Designing a nanobody against a KTSC domain-containing protein

The surface this nanobody covers is a set of beta strands and neighbouring loops on a KTSC domain-containing protein from Microbacterium. It mixes leucines, threonines and glycines with acidic and basic side chains. All structures and binding outcomes here are computational estimates, and none has been measured.

Target sequence: MKRVTVESSVIAEVGYDPDLSAMDVLFTTGELYRYYAVPPSVHRGLIGADSPGAFFSQRVRDVYPVEHVGLG

Starting nanobody sequence: QVQLAESGGGLVQAGGSLRLSCAASGRTSSIYWMGWFRQAPGKERDFVAGILVSSGNTYYADSVKGRFTITRDNYKNTLYLQMDSLKPEDTAVYYCKGLYRLPGTSLSEAVWGQGTLVTVSS

Structure prediction before any mutation:
Amino acid sequence: MKRVTVESSVIAEVGYDPDLSAMDVLFTTGELYRYYAVPPSVHRGLIGADSPGAFFSQRVRDVYPVEHVGLG
Amino acid sequence: QVQLAESGGGLVQAGGSLRLSCAASGRTSSIYWMGWFRQAPGKERDFVAGILVSSGNTYYADSVKGRFTITRDNYKNTLYLQMDSLKPEDTAVYYCKGLYRLPGTSLSEAVWGQGTLVTVSS
């Protein structure tokens, strides 16, 4: 999964696997979530947004199936 | 895998300072995020500060901005939290957390330290 640092106070890093249609979101608080069935256009939209945190809240959160990764 | 060990906690008067350390051992080159959390009695574990290893970008909870500074020594694989202008409400057990990539996969795991107690008296 290719990961990209994001300029945001909320999101630290985003990864996307187009074969799995899976998008990982690492929050600045160290919480890692994996979103499934994410279209490539939504991934590109998040990466290119003026406010990635706002885009995430409006277009990703509560839209796609999700799991909390790294619960130790 | 990865193990974390915190140290540096103790009793300090309000307005004082402490420096916490978190030594990482094991497969430390796979760590990509580290941070500090704290848990006061009867409360949930709250985020304090974090660092993204690749960029060095740092993040802070609003309650500690300007008073706490997170740093990481990449050579020693040790995370630090400098705590200045301490207040009684900073009293908590402080935990180190690390995220690391599992070898040969795209999967990640979290690891936590055992915690170190910080008590700030008025």

Residues are numbered sequentially along each chain, not by an antibody scheme. Every substitution is in the nanobody, whose binding loops are CDR1, CDR2 and CDR3. Each design is made from, and compared with, the best so far, called the template. The starting nanobody is the first template.

1. True or false: Leu52Pro strengthens predicted binding to the target? False; it becomes far weaker. Leu52, in CDR2, rests against target Thr5 and Ala12, whereas the proline variant cannot be placed reliably on the target. Proline shortens the hydrophobic side chain and constrains the backbone, and either effect could be responsible.

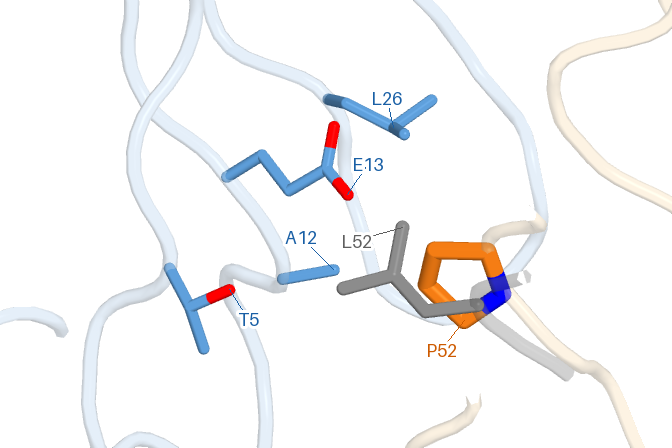
Leu52Pro beside target Thr5, Ala12, Glu13 and Leu26, with the old side chain gray, the new one orange and target residues blue. Dashes in these pictures mark polar contacts in a single prediction; the discussion ignores those that don't recur across predictions.

2. Does Ser54Gln confer improved recognition of the target? No, predicted recognition worsens. Ser54 in CDR2 only grazes target Thr5 and Glu13, yet with glutamine the binding position becomes uncertain. A longer side chain may fit poorly here, though such faint contacts do not settle the cause.

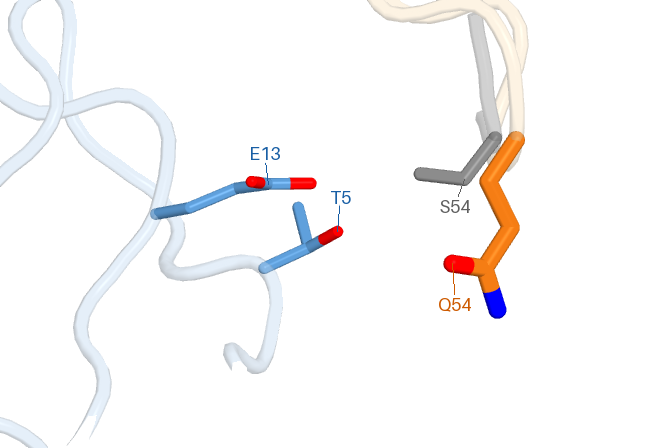
Ser54Gln beside target Thr5 and Glu13.

3. Does Tyr59Asn do anything to predicted binding at all? Yes, it weakens it greatly. Tyr59 in CDR2 lies against target Ala12 and Thr28, and no dependable complex emerges with asparagine. The small, polar amide probably cannot cover the methyl groups of these residues as a broad ring can.

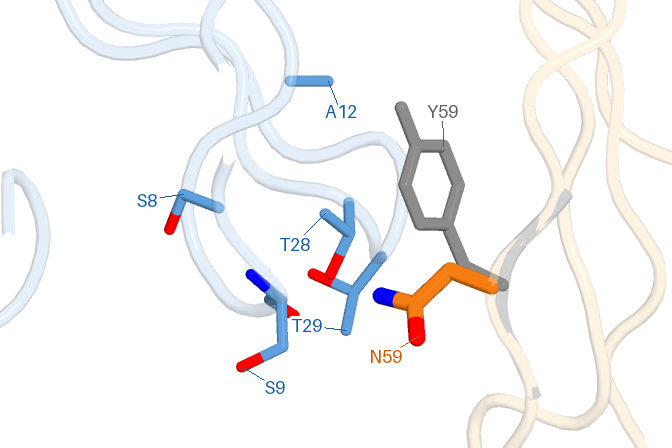
Tyr59Asn, laid onto the template's pose, near target Ser8, Ser9, Ala12, Thr28 and Thr29.

4. Would a design with Tyr59His, Leu107Phe and Ser108Asp bind better or worse than the template? Neither; it is predicted to bind about the same, so the template stays. His59 keeps the contact with target Thr28 but loses Ala12. In CDR3, Leu107 brushes target Arg34, while Phe107 finds no steady partner. Asp108 replaces a loosely engaged serine, touching target Leu32 and forming a salt bridge with target Arg3, but it also sits near the like charge of target Asp24. Gains and losses may cancel.

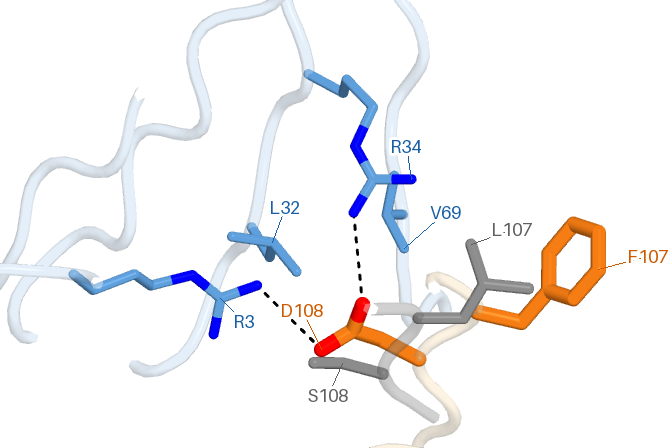
Ser108Asp and Leu107Phe with target Arg3, Leu32, Arg34 and Val69.

5. True or false: Trp33Ala, Leu52Asn and Tyr59Glu together strengthen binding? False; computed binding is far weaker. Trp33 in CDR1 covers target Leu26, Thr29 and Gly30 and hydrogen-bonds to the backbone of target Thr28. With its ring gone, along with the packing side chains at positions 52 and 59, the nanobody has no convincing placement. Lost nonpolar surface is a likely cause, but the damage cannot be divided among the substitutions.

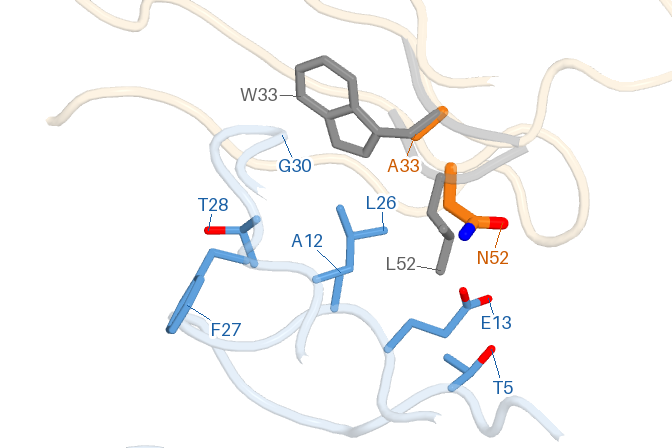
Trp33Ala and Leu52Asn, laid onto the template's pose, near target Thr5, Ala12, Leu26, Thr28 and Gly30.

6. Does Asn57Tyr confer improved recognition of the target? No, modelled recognition worsens sharply. Asn57 in CDR2 has only a glancing contact with target Thr5, and the tyrosine variant yields no trustworthy complex. The ring might crowd this edge of the interface, but the contacts do not explain so large a loss.

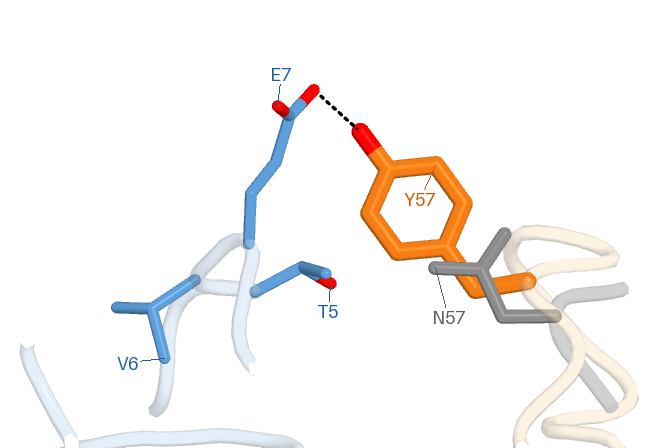
Asn57Tyr beside target Thr5, Val6 and Glu7.

7. Does Ser108Phe do anything to predicted binding at all? Yes, it strengthens it greatly, and this design becomes the template. Ser108 merely skims target Arg3, Leu32, Val69 and Gly70, whereas phenylalanine packs against Arg3 and Leu32. The ring plausibly fills space over the leucine and the hydrocarbon part of the arginine. Elsewhere, nanobody Tyr32 gains packing and a hydrogen bond with target Glu13, nanobody Leu99 trades target Gly30 for Leu32, and nanobody Lys97 loses its hydrogen bond to the target Gly30 backbone.

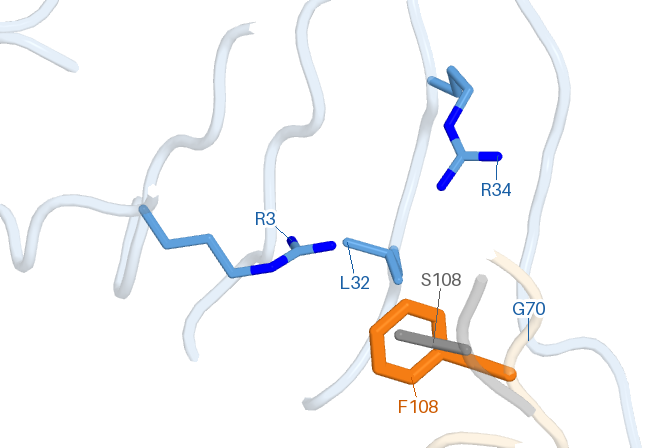
Ser108Phe with target Arg3, Leu32, Arg34 and Gly70.

8. Would the Ser54Asp design bind better or worse than the new template? Far worse, by prediction. In this template Ser54 hydrogen-bonds to target Glu13, while aspartate makes no lasting contact. A hydroxyl can donate a hydrogen bond to a carboxylate; a charged aspartate cannot, and is probably repelled as well.

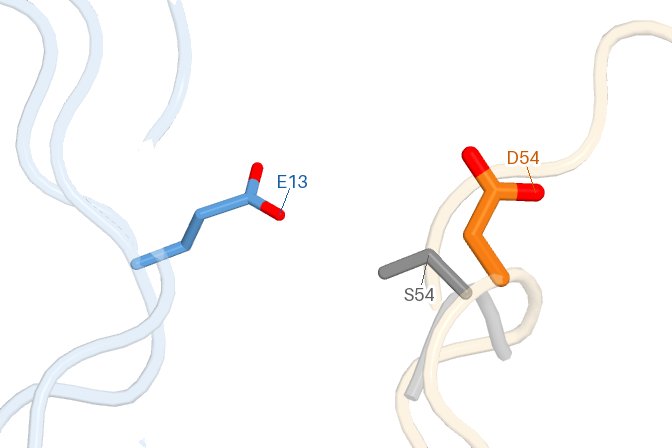
Ser54Asp beside target Glu13.

9. True or false: Ala110Val strengthens binding to the target? False; predicted binding gets weaker. Ala110 in CDR3 lightly touches the target's terminal Gly70, Leu71 and Gly72. Valine settles against Gly70, but nanobody Leu99 loses its own contact with that glycine. The added bulk may simply displace a neighbour in this setting.

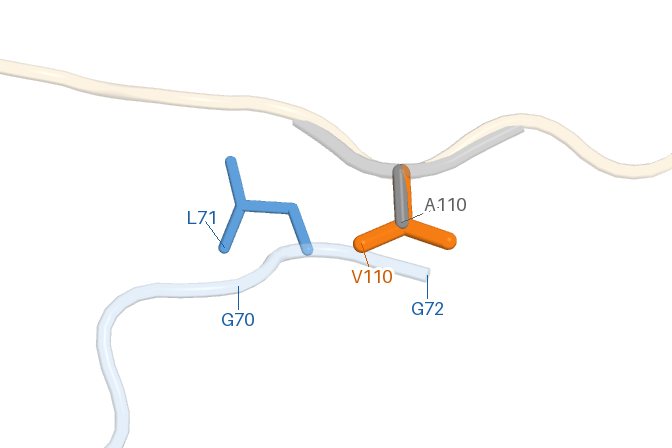
Ala110Val beside target Gly70, Leu71 and Gly72.

10. Do Tyr32Ala, Ser54Asp and Phe108Ser confer improved recognition? No, predicted recognition is far worse. Tyr32 in CDR1 hydrogen-bonds to target Arg3 and Glu13 and lies against them and Leu26; alanine scarcely reaches Arg3. Asp54 again forfeits the bond to target Glu13, Ser108 gives up the ring's packing, and nanobody Leu99 leaves target Gly70. Aspartate at 54 and serine at 108 are each already disfavored, so the separate cost of Ala32 is unknown.

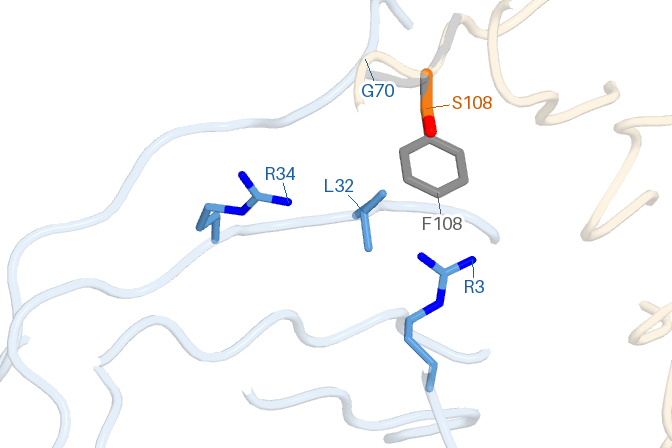
Phe108Ser with target Arg3, Leu32, Arg34 and Gly70.

11. Do Tyr32Asn, Ser106Gly and Glu109Ile do anything to computed binding? Yes, they weaken it. Asn32 keeps a hydrogen bond to target Glu13 but loses the ring's packing and the bond to target Arg3. In CDR3, Gly106 preserves serine's backbone hydrogen bond to target Arg34, and Ile109 loses glutamate's faint contact with target Gly70 and Leu71. Nanobody Asn57 and Lys97 gain hydrogen bonds to target Glu7 and Gly30, respectively, while nanobody Leu99 leaves target Gly70. The missing ring is a plausible cause, although it is not isolated.

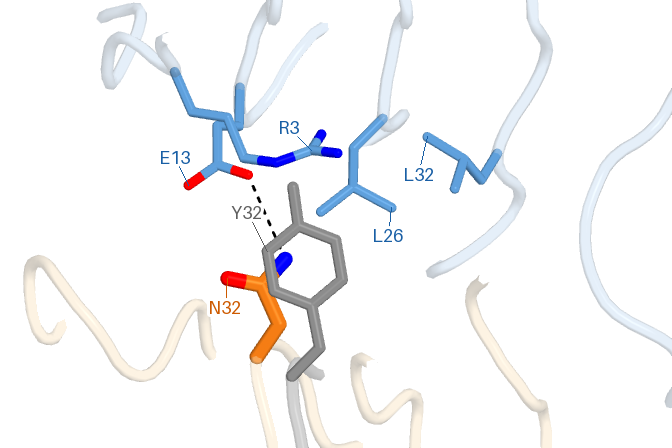
Tyr32Asn with target Arg3, Glu13, Leu26 and Leu32.

12. Would the Tyr59Glu design bind better or worse than the template? It is expected to bind far worse. The tyrosine that covers target Ala12 and Thr28 gives way to a flexible, charged side chain, and no reliable arrangement is found. Taken with the asparagine and histidine designs, this suggests that position 59 needs a ring, though histidine appears only alongside other substitutions.

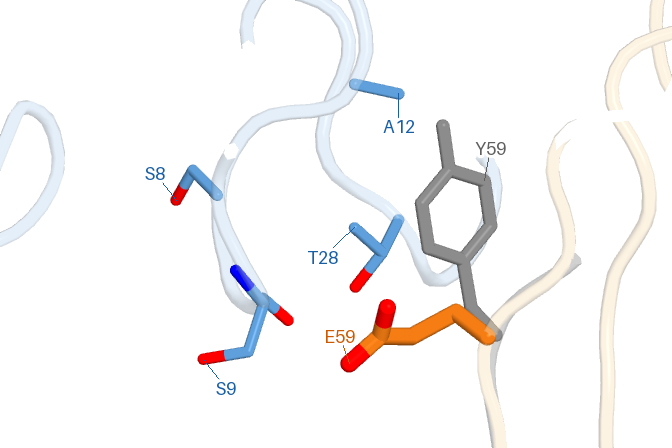
Tyr59Glu, laid onto the template's pose, near target Ser8, Ser9, Ala12 and Thr28.

13. True or false: Tyr32Lys, Ser55Gly and Phe108Trp strengthen binding? False; modelled binding is far weaker. Trp108 retains the packing against target Arg3 and Leu32 and adds Val69, but Lys32 holds none of tyrosine's contacts. Gly55 in CDR2 loses only a light touch on target Thr5. Nanobody Leu52 and Ser54 disengage from target Glu13, and Leu99 from target Gly70, although Lys97 regains its bond to target Gly30. The contacts cast more suspicion on Lys32 than on Trp108, without proving either responsible.

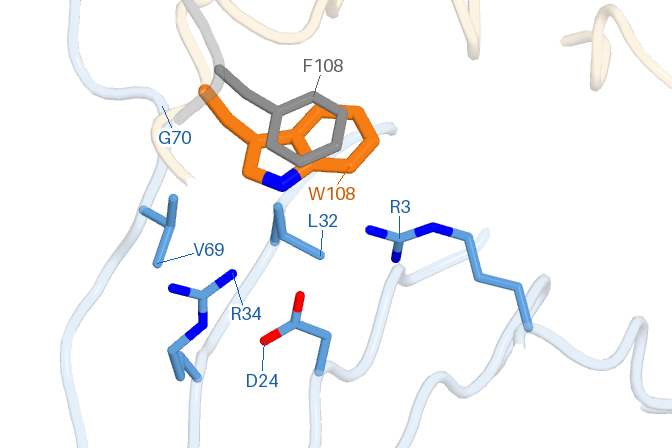
Phe108Trp with target Arg3, Asp24, Leu32, Arg34, Val69 and Gly70.

14. Does Leu52Asp confer improved recognition of the target? No, predicted recognition worsens greatly. Leu52 now sits against target Ala12 and Glu13, and with aspartate the complex is no longer well defined. The substitution probably sacrifices hydrophobic packing while bringing negative charge toward the glutamate. Like proline, aspartate appears unable to supply leucine's fit.

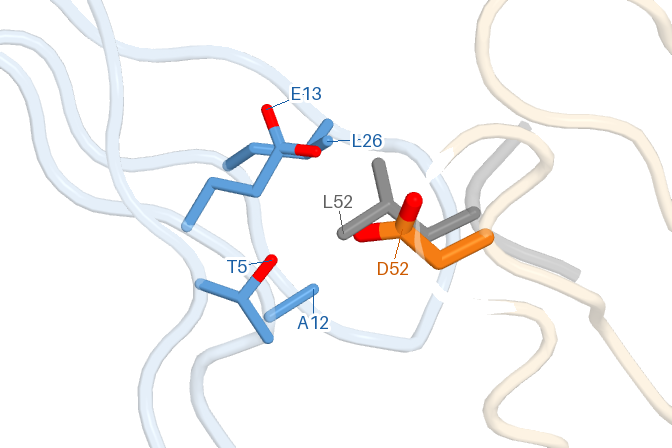
Leu52Asp beside target Thr5, Ala12, Glu13 and Leu26.

15. Do Ser55Ile, Ser106Arg and Glu109Leu do anything to predicted binding? Yes, they weaken it greatly. Ile55 and Leu109 replace glancing contacts with packing against target Thr5 and Gly72, respectively. Arg106 forms a salt bridge with target Asp17 and touches target Leu20, but its positive charge lies near target Arg34, to which serine's backbone hydrogen-bonds in the template. Nanobody Leu52, Ser54 and Leu99 also lose their respective contacts with target Ala12, Glu13 and Gly70. Repulsion and these scattered losses may outweigh the new contacts.

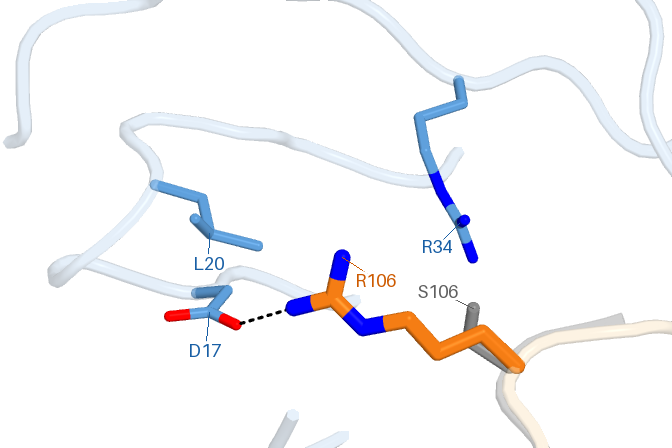
Ser106Arg with target Asp17, Leu20 and Arg34.

16. Would a design with Leu99Val, Ser106Gly and Ala110Val bind better or worse than the template? Better, by prediction, and it becomes the template. With these CDR3 substitutions the nanobody shifts on the target. Position 99 moves from target Leu32 and Gly70 to Leu26, while Val110 covers target Leu32, Val69 and Gly70. Gly106 exchanges the bond to target Arg34 for a backbone-to-backbone hydrogen bond with target Tyr16. Nanobody Leu107 gains target Tyr16 and Asp17, and Lys97 bonds to target Gly30 again, although Tyr32 loses its hydrogen bonds and its contact with target Leu26. Since Ala110Val alone is unfavorable, the smaller residue at 99 may make room for it, but the credit belongs to the combination.

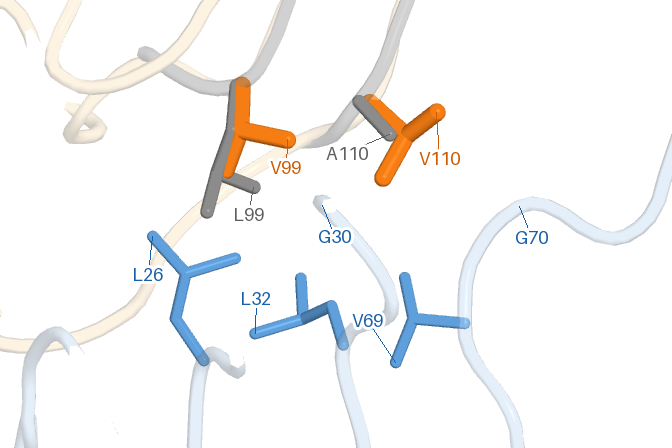
Leu99Val and Ala110Val, with the earlier nanobody laid onto the new pose, near target Leu26, Gly30, Leu32, Val69 and Gly70.

17. True or false: Tyr32Phe strengthens binding to the target? True, predicted binding improves, and the substitution joins the template. After the shift, Tyr32 leans on target Glu13 without hydrogen-bonding to it. Phenylalanine keeps that contact and also reaches target Leu26, so removing a hydroxyl with no target partner may let the ring sit more snugly. Nanobody Trp33 also gains contact with target Leu26, Phe108 reaches target Val14, and Thr105 hydrogen-bonds to target Asp17.

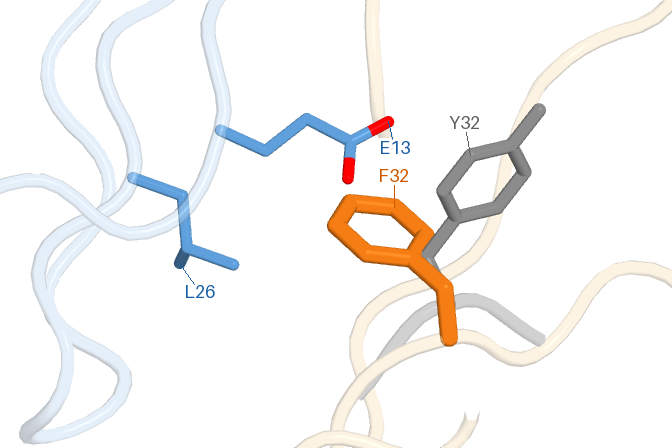
Tyr32Phe beside target Glu13 and Leu26.

18. Does Phe108Val confer improved recognition of the target? No, computed recognition is far worse. Phe108 now spans target Glu13, Val14, Gly15, Asp24 and Leu32, and its backbone hydrogen-bonds to target Asp24 and Arg34. Valine touches only target Leu32 and Val69, and the nanobody shifts. Its Phe32, Val99 and Thr105 lose contacts, while its Trp33, Leu52 and Asn57 gain others. Hydrophobicity alone seems insufficient at position 108, where the reach and flatness of the ring probably matter.

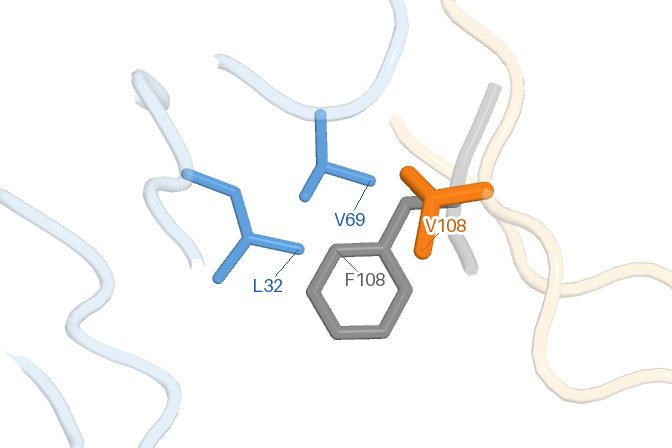
Phe108Val, with the earlier nanobody laid onto the new pose, near target Leu32 and Val69.

The best design overall is design 17, which carries Tyr32Phe, Leu99Val, Ser106Gly, Ser108Phe and Ala110Val. It is predicted to bind far better than the starting nanobody, and its interface is modelled with confidence.

Final nanobody sequence: QVQLAESGGGLVQAGGSLRLSCAASGRTSSIFWMGWFRQAPGKERDFVAGILVSSGNTYYADSVKGRFTITRDNYKNTLYLQMDSLKPEDTAVYYCKGVYRLPGTGLFEVVWGQGTLVTVSS

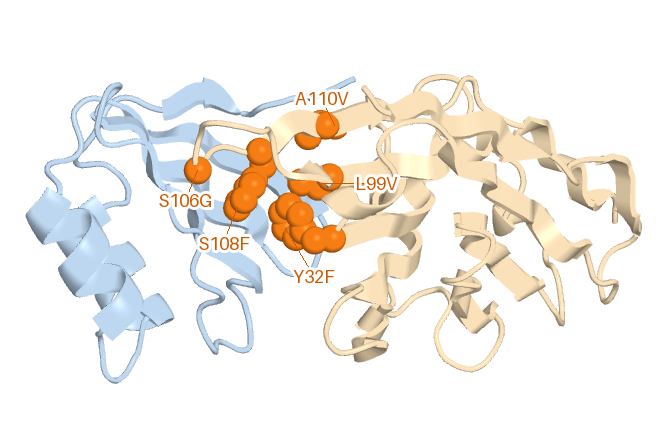
The whole final complex, with the target pale blue, the nanobody pale orange and side chains that differ from the start as orange spheres.

The predictions favor a binder that lays aromatic rings across this target's strands and the adjoining loop. The clearest case is phenylalanine at nanobody position 108, which far outperforms serine and valine. Position 32 suits a ring against target Glu13 and Leu26, with phenylalanine preferred once tyrosine's hydroxyl has no target partner. Nanobody Trp33 and Tyr59 cover the target loop around Thr28, though only Tyr59 is tested alone. Framework residues Phe37, Phe47 and Trp112 add untested contacts with target Glu31, Thr29 and the chain's end, respectively.

In CDR3, the predictions favor Val99, Gly106 and Val110 as a set, with compact hydrophobic side chains on target Leu26, Leu32 and Val69 and a backbone hydrogen bond to target Tyr16. Nanobody Leu107 packs broadly alongside them. Polar contacts complete the modelled interface, joining Lys97 to the target Gly30 backbone, Arg101 to target Glu13 and Thr105 to target Asp17.

In CDR2, the predictions favor keeping Leu52, Ser54, Asn57 and Tyr59, and avoiding acidic residues at 52, 54 and 59, proline at 52, and the larger glutamine at 54 or tyrosine at 57. They also disfavor trading the rings at 32, 59 and 108 for nonaromatic side chains, or adding a contact at the expense of those its neighbours already make.